# A minibinder against the twitching motility protein PilT

The target was the bacterial twitching motility protein PilT.

Target sequence: MTYCLDANVYIEAHRRYYAFDIAPGFWDAFSDWAAQGIILSPLPIYDEIAHTKDQLAEWAKAHKESLFVTPDESTVTAYSEIADLAVRHYEPQHVQVFLKGADPWVIAYAKAHDFVVVTMESLKAEQPSKKSSLIAGEIKIPNICQRIEVKFINTFDLLRVLRLTLR

Starting binder sequence: MNEYELFVDVYLIAVEILYYARNGEKDSKELKELKKEFKKLLKKLEKKGPSDKSFVKRLERYMKNV

Predicted complex (target, then binder):
């Protein structure tokens, strides 16, 4: 099984849970899993995390070829289906925010290849606007995944599935 | 510019067009320029790929309902 990671998996791990100086084994495991083809992220995720001058950006640059993949034609097709879904169900200002980011690429790559999405986001209750009958709220990865039957787990689930033990 | 960046640009323009249309600004100069740029980028996208063109029908549907 291959796992497709959103940007917050890396960012929250770096900033909150598994700082490089405290838990280098977490990052060594990610390096090994990337080399084995067990985890990956589409290139737009790299663009989000590598533009800074922090240690995460340096780590991402060092793993660009092993971990970050250029979207293929089947992924572009899946992206167009996800964009159409967003336009049909969500208010335009939320669709613009969603499509400007890397999140639709994560979902599209996972859909196109039957991979599992890894995200720290949770399902959100969605309410249609009375004015337009469109959902007036942020588009979250789990909500799109559910609509198109893409499996998703969080970072902690990933560590358990891959049986990581930090010593 | 790579192929996926062009797809993003086309969809973002389509969403902006839908926003103007739904807010009653169908005849604005800004909307006319967006529609012109949308058509230009869509033609560029069609030329770059020998792939499945189902996305063209989806994008044209957005324009038909505007």
């Amino acid at each position: 099984m291959t796992y497709c990671l959103d940007a917050n998996v890396y960012i929250e791990a770096h900033r909150r849970y598994y700082a490089f100086d405290i838990a280098p084994g977490f990052w060594d495991a990610f390096s090994d899993w990337a080399a084995q083809g067990i985890i990956l992220s589409p290139l737009p995720i790299y663009d989000e995390i590598a533009h800074t001058k922090d240690q995460l950006a340096e780590w991402a640059k060092a793993h660009k070829e092993s971990l970050f993949v250029t979207p293929d034609e089947s992924t572009v097709t899946a992206y167009s289906e996800i964009a159409d879904l967003a336009v049909r169900h969500y208010e335009p200002q939320h669709v613009q925010v969603f499509l400007k980011g890397a999140d639709p690429w994560v979902i599209a790559y996972a859909k196109a290849h039957d991979f599992v999405v890894v995200t720290m986001e949770s399902l959100k209750a969605e309410q249609p606007s009375k004015k337009s009958s469109l959902i007036a709220g942020e588009i979250k990865i789990p909500n799109i995944c559910q609509r198109i039957e893409v499996k998703f787990i969080n970072t902690f689930d990933l560590l358990r599935v891959l049986r990581l033990t930090l010593r | 510019m790579n192929e996926y960046e062009l797809f993003v640009d086309v969809y973002l323009i389509a969403v902006e067009i839908l926003y103007y249309a739904r807010n009653g600004e169908k005849d604005s100069k800004e909307l006319k320029e967006l529609k012109k740029e949308f058509k230009k980028l869509l033609k560029k996208l069609e030329k770059k790929g020998p792939s499945d063109k189902s996305f063209v029908k989806r994008l044209e549907r957005y324009m038909k309902n505007v």

Every structure and outcome here reflects a prediction model's view of the interface rather than a laboratory measurement.

## Helix 1 and the target surfaces around Q96 and P44

The first round made the mutation E16D in helix 1 of the binder, where E16 only grazed the target's Q96. The change left a design predicted to bind about as well as the starting one. D16 formed a hydrogen bond to Q96, but such bonds often add little at an exposed edge, where water can serve either partner. The starting design remained the running best.

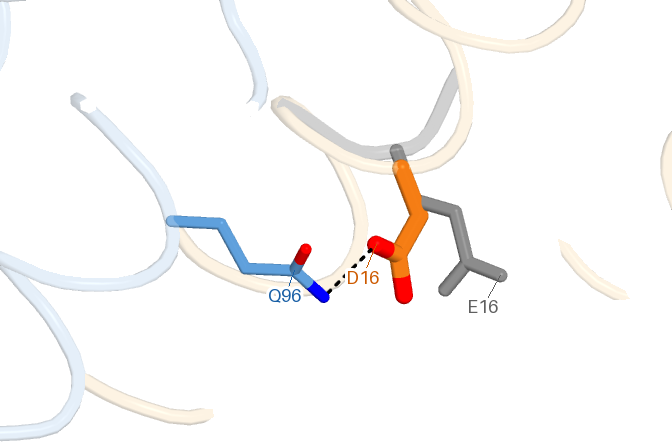
E16D beside the target's Q96, with the old side chain in gray, the new one in orange and target residues in blue. Dashes in these pictures mark polar contacts in a single prediction; a bond that most other predictions lack is treated as absent in the text.

Y4D came next. Near the start of helix 1, Y4 lay against the target's P44, P71 and W105 and hydrogen bonded to its D47. Our model estimated that the mutation greatly diminished binding, and it could not place the variant with confidence. Aspartate offered no ring to cover the prolines and tryptophan, and its negative charge may also have been unwelcome near D47. Y4 was retained.

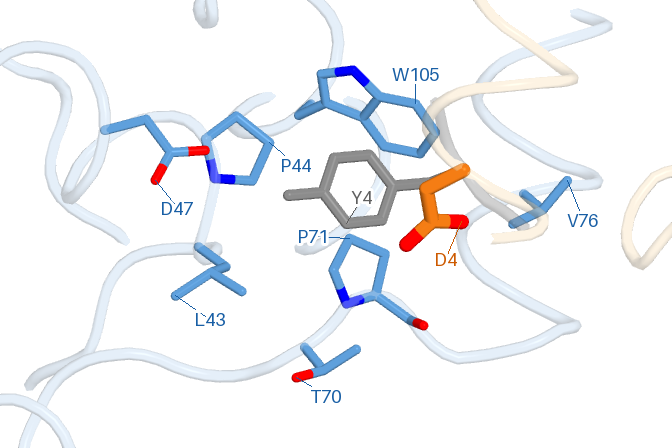
Y4D, with the variant laid onto the earlier design's pose near the target's P44, D47, P71 and W105.

## Helix 3 and the target's D84

The mutation Y62E replaced a tyrosine in binder helix 3 that hydrogen bonded to the target's D84 and rested against D84 and V87. The variant was flagged as probably indistinguishable from the running best. E62 made no lasting contact with the target. Elsewhere, the binder's Y11 gained a hydrogen bond to the backbone of the target's S80, and the binder's F55 settled against the same serine. These gains may have offset the loss, or Y62 may have contributed little. The mutation was not carried forward.

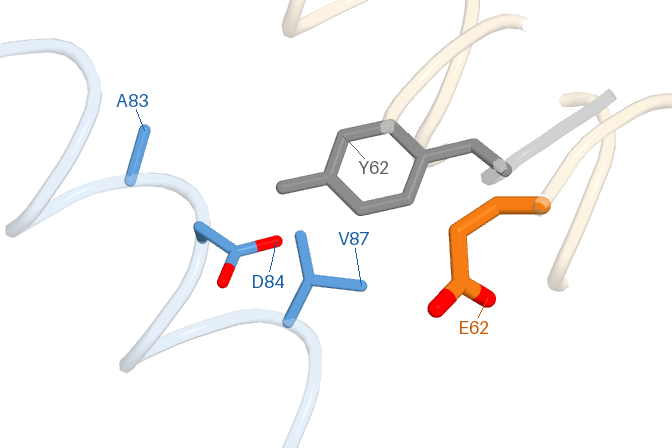
Y62E near the target's A83, D84 and V87.

## The middle of helix 1

Y11P altered a binder residue that lay across the target's Y79, S80 and A83. The Y11P variant showed poorer predicted binding, and its position on the target was uncertain. Proline lacks the backbone NH that a helix uses for hydrogen bonding, so it plausibly distorted helix 1 as well as removing the ring. It was set aside.

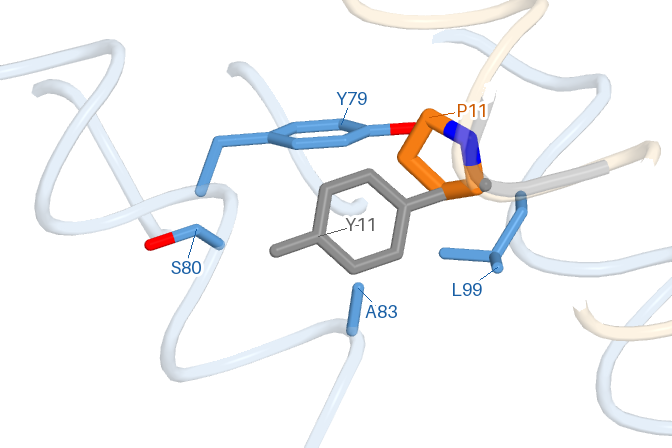
Y11P beside the target's Y79, S80, A83 and L99.

One helical turn along, V15A trimmed a valine that nestled among the target's P92, V95 and Q96. This left an equally good binder in the prediction. A15 touched the target's V87 instead, while the binder's V8 reached L99 and its L12 reached Q96. Contacts from the binder's V8, R22 and R58 to the target's W105, P92 and D84, respectively, were lost. The interface seemed to have shifted around the smaller residue, with gains balancing losses. V15 stayed.

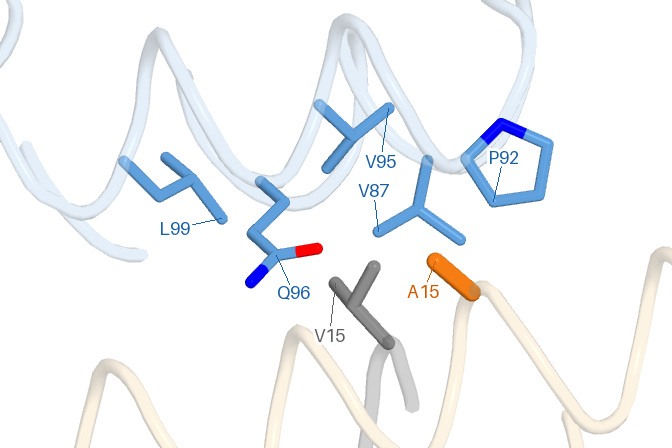
V15A among the target's V87, P92, V95, Q96 and L99.

## Position 4 and the patch around P71

Y4K put a positive charge in place of the binder tyrosine that covered the target's P44, P71 and W105 and bonded to D47. Our model estimated that it sharply reduced binding, and no reliable arrangement of the complex emerged. Lysine might in principle have paired with D47, yet it fared as badly as aspartate. With either charge disfavored, the likelier explanation was the loss of a broad ring over a largely nonpolar patch. The running best was unchanged.

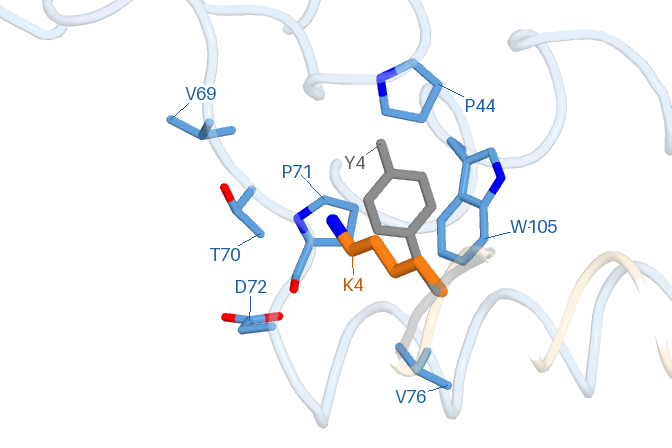
Y4K, with the variant laid onto the earlier design's pose near the target's P44, P71, V76 and W105.

## Position 11 and the target helix bearing Y79

Y11T exchanged the binder ring spanning the target's Y79, S80 and A83 for a short, branched side chain. It was flagged as probably on a par with the running best. T11 kept only the contact with Y79. The binder's F55 came to rest on S80, while its R22 lost touch with the target's P92. A ring at position 11 therefore appeared dispensable, perhaps because F55 covered some of the vacated surface. The mutation was not adopted.

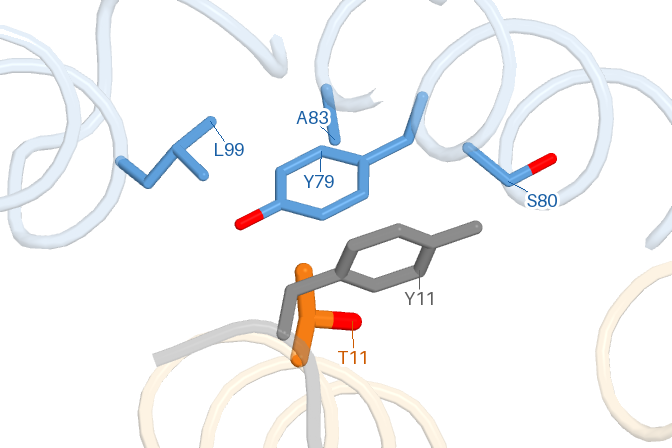
Y11T beside the target's Y79, S80, A83 and L99.

The following round tried Y11K, again replacing the tyrosine that lay on the target's Y79, S80 and A83. The variant showed much poorer predicted binding and could not be docked with any certainty. Since threonine had been tolerated, loss of the ring alone was an unlikely cause. More plausibly, lysine brought a charge into a sheltered site where shedding its water was costly. Y11 remained.

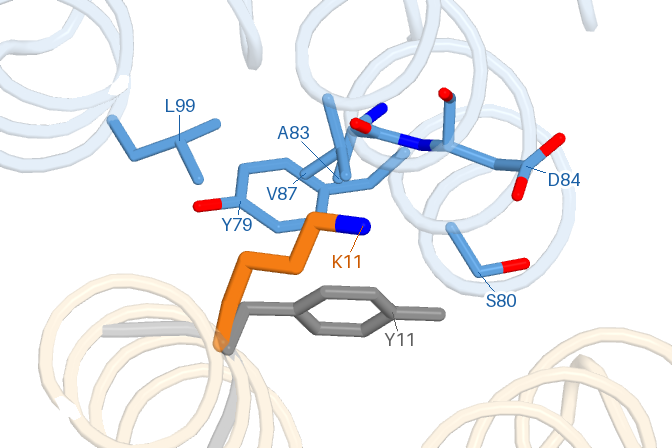
Y11K, with the variant laid onto the earlier design's pose near the target's Y79, S80, A83 and D84.

## The binder residues facing P92

R22Q changed an arginine at the far end of helix 1 that leaned on the target's P92. The mutation left a design predicted to be a stronger binder. Q22 still leaned on P92, and the only other difference was a lost contact between the binder's V8 and the target's Y79, so the contacts did not explain the gain. A shorter, neutral side chain may simply have suited this edge better. R22Q was carried forward in the new running best.

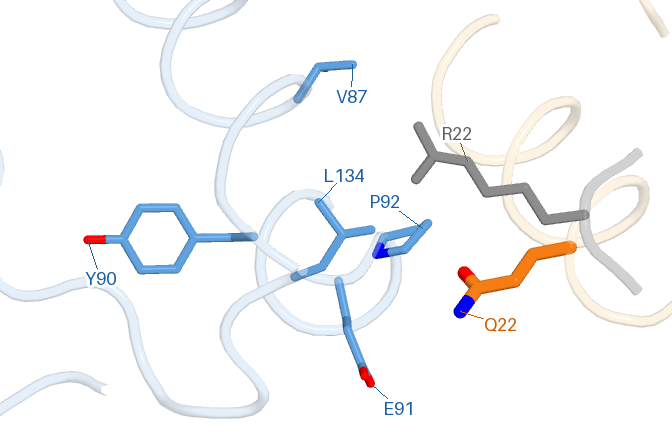
R22Q near the target's Y90, E91 and P92.

On that background, V15F enlarged the binder valine held among the target's P92, V95 and Q96. Our model estimated that it greatly weakened binding, and it found no convincing placement for the variant. The site had accommodated alanine, so the likely difficulty was size: a rigid phenyl ring in a valine-sized hollow could have held the helix away from the target. The mutation was dropped.

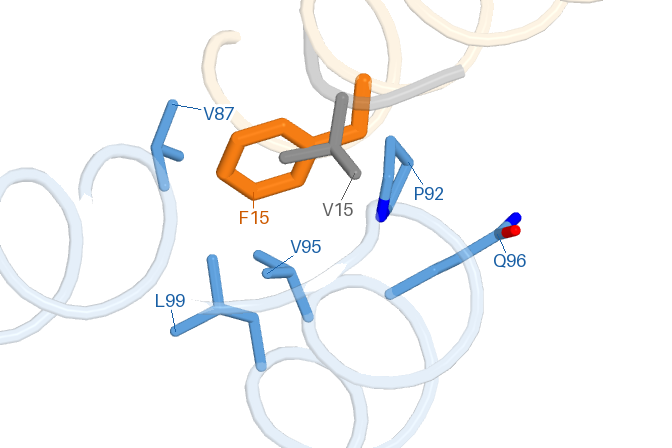
V15F among the target's V87, P92, V95, Q96 and L99.

## The surface from Y79 to D84

Y11W placed a larger aromatic group where the binder's tyrosine met the target's Y79, S80 and A83. It was flagged as probably tighter than the running best. W11 kept those contacts and extended to D84. The binder's R58 gave up its hydrogen bond to S80 and formed a salt bridge with D84, while the binder's F7 lost a contact with S80. The indole probably covered more of the target helix without burying a charge, and the new salt bridge may have helped. Y11W joined R22Q in the running best.

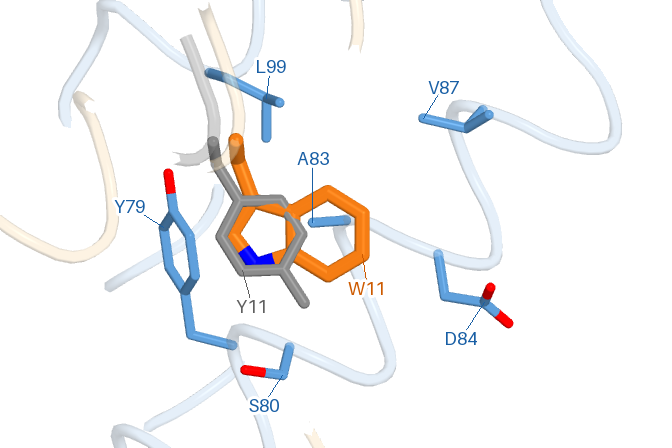
Y11W beside the target's Y79, S80, A83, D84 and V87.

## The binder loop at E73

S51A removed the hydroxyl from a binder loop residue that hydrogen bonded to the target's E73 through both backbone and side chain. The S51A variant showed far poorer predicted binding. A51 had no stable contact with the target, and the salt bridge between the binder's R58 and the target's D84 also disappeared. Losing even the backbone bond suggested that the loop had moved away, with effects reaching helix 3. S51 was kept.

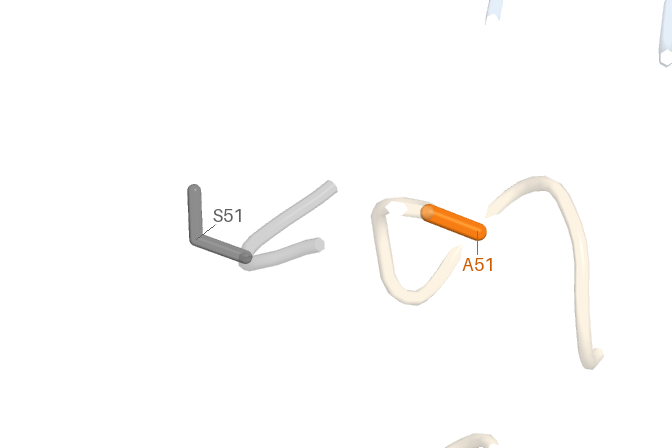
S51A, with the old binder laid onto the new pose and no target residue close enough to be drawn.

## Helix 1 against L99 and K100

L12N substituted a small amide for the binder leucine that, in the running best, pressed against the target's Q96, L99 and K100. It left a much weaker binder in the prediction, with no dependable binding geometry. Leucine probably matched L99 and the hydrocarbon stems of Q96 and K100, whereas asparagine is shorter, polar and less inclined to form a helix. The mutation was discarded.

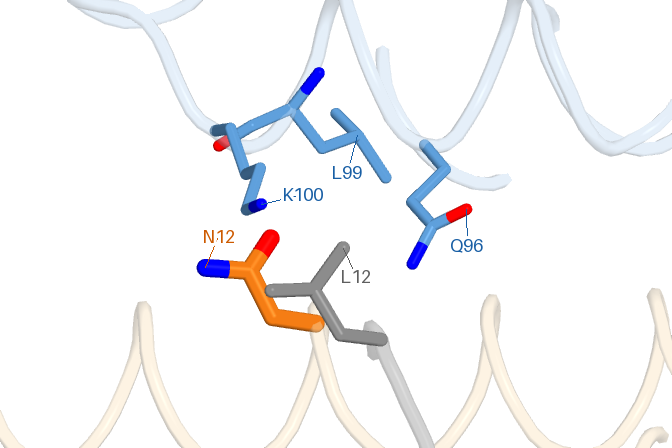
L12N beside the target's Q96, L99 and K100.

V8Q lengthened a binder side chain that, in the running best, touched the target's Y79 and W105. Our model estimated that it boosted binding. Q8 stayed against Y79 and hydrogen bonded to the target backbone at L99 and K100. The binder's Y4 gained contact with T70 and its W11 bonded to S80, while its P50 left the target's V76.

Glutamine apparently had the reach to satisfy backbone groups at the end of a target helix, which valine could not do. An amide thus seemed useful here, with partners available, although one had been costly at position 12. V8Q entered the running best.

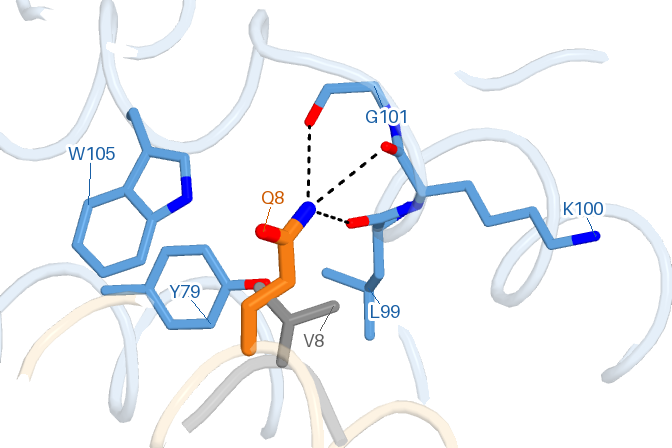
V8Q near the target's Y79, L99, K100, G101 and W105.

## Contacts with P71, E73 and V95

Y4P replaced the binder tyrosine, which by then lay against the target's P44, T70, P71 and W105. The variant was flagged as probably looser than the running best. P4 held on to P71 and W105 but no longer reached P44 or T70. The penalty was milder than for the charged residues, though those had been tried on an earlier design. Proline is nonpolar and often tolerated in a helix's first turn, so it plausibly did part of the tyrosine's job. Y4 stayed.

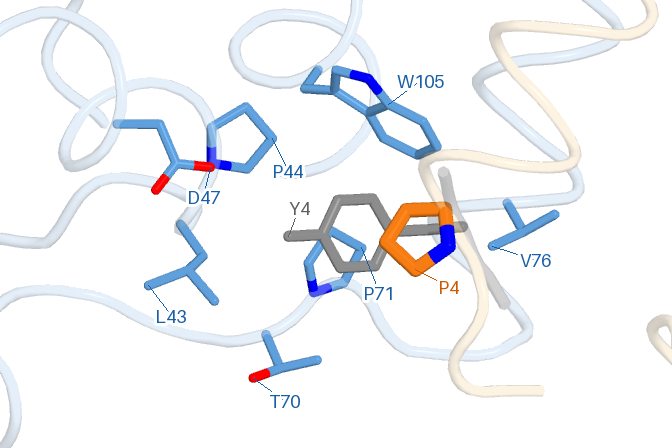
Y4P near the target's P44, T70, P71 and W105.

S51K changed the loop serine whose backbone and hydroxyl both bonded to the target's E73. The variant showed essentially unchanged predicted binding. K51 preserved the backbone hydrogen bond, with no salt bridge apparent. The hydroxyl was therefore not essential, and the difference from alanine may have lain in whether the loop stayed at E73. Lysine's positive charge could have helped keep it there. The mutation was not taken up.

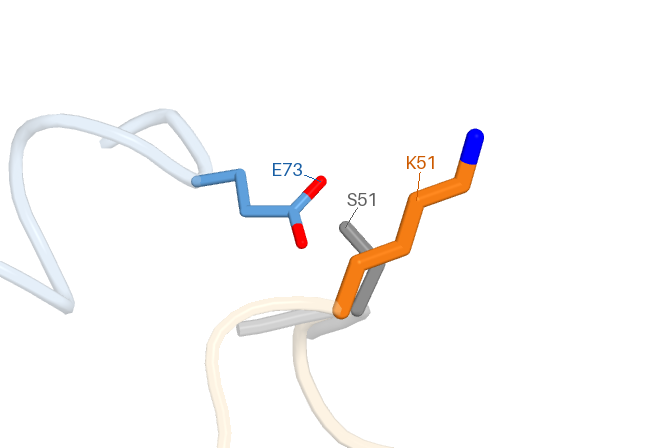
S51K beside the target's E73.

V15A was then tried on the running best carrying Q8, W11 and Q22, in which V15 still sat among the target's P92, V95 and Q96. This time it left a weaker predicted binder. A15 touched only V95, and a new hydrogen bond from the binder's Q8 to the target's W105 did not make up the difference. The same mutation had been neutral in the starting design, so the revised interface may have been less free to shift around the gap. V15 was retained.

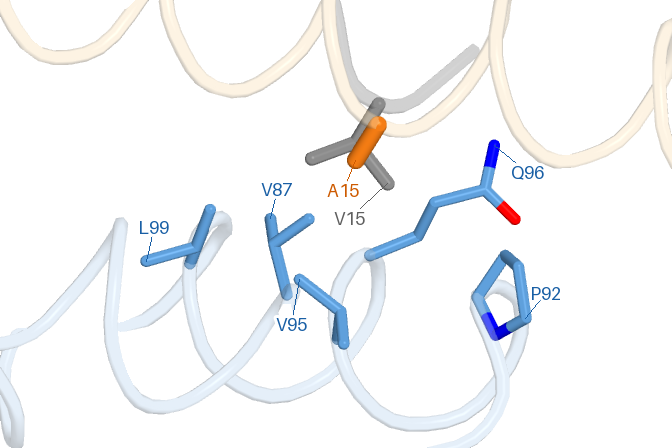
V15A in the later design, among the target's V87, P92, V95, Q96 and L99.

## The interface as a whole

The best design overall combined V8Q, Y11W and R22Q. It was predicted to bind far better than the starting design, and its interface was modelled with confidence.

Final binder sequence: MNEYELFQDVWLIAVEILYYAQNGEKDSKELKELKKEFKKLLKKLEKKGPSDKSFVKRLERYMKNV

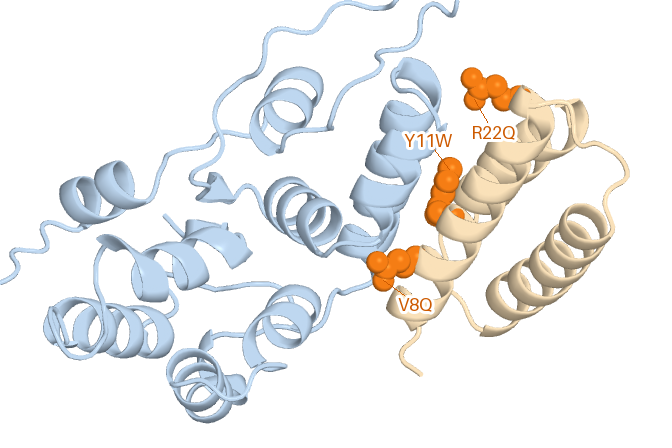
The whole final complex, with the target in pale blue, the binder in pale orange and side chains that differ from the start as orange spheres.

The predictions favored a binder whose first helix carried most of the interface. They called for a broad ring at position 4, tyrosine being the best tried, over the target's P44, T70, P71 and W105. Glutamine at position 8 supplied hydrogen bonds to the backbone of L99 and K100, and tryptophan at position 11 covered the target helix from Y79 to D84. Leucine suited position 12 against L99 and K100, while valine fitted position 15 among P92, V95 and Q96. At position 22, beside P92, glutamine was preferred to arginine.

Outside that helix, the predictions favored a residue at position 51 that kept the loop backbone bonded to the target's E73, as serine and lysine did. The binder's R58 and Y62 engaged D84, although Y62 had proved replaceable in the starting design. The changes to avoid, by these predictions, were either charge at position 4, lysine at 11, proline at 4 or 11, asparagine at 12 and alanine at 51. Position 15 disfavored a bulky ring and, once the surrounding interface had changed, alanine as well.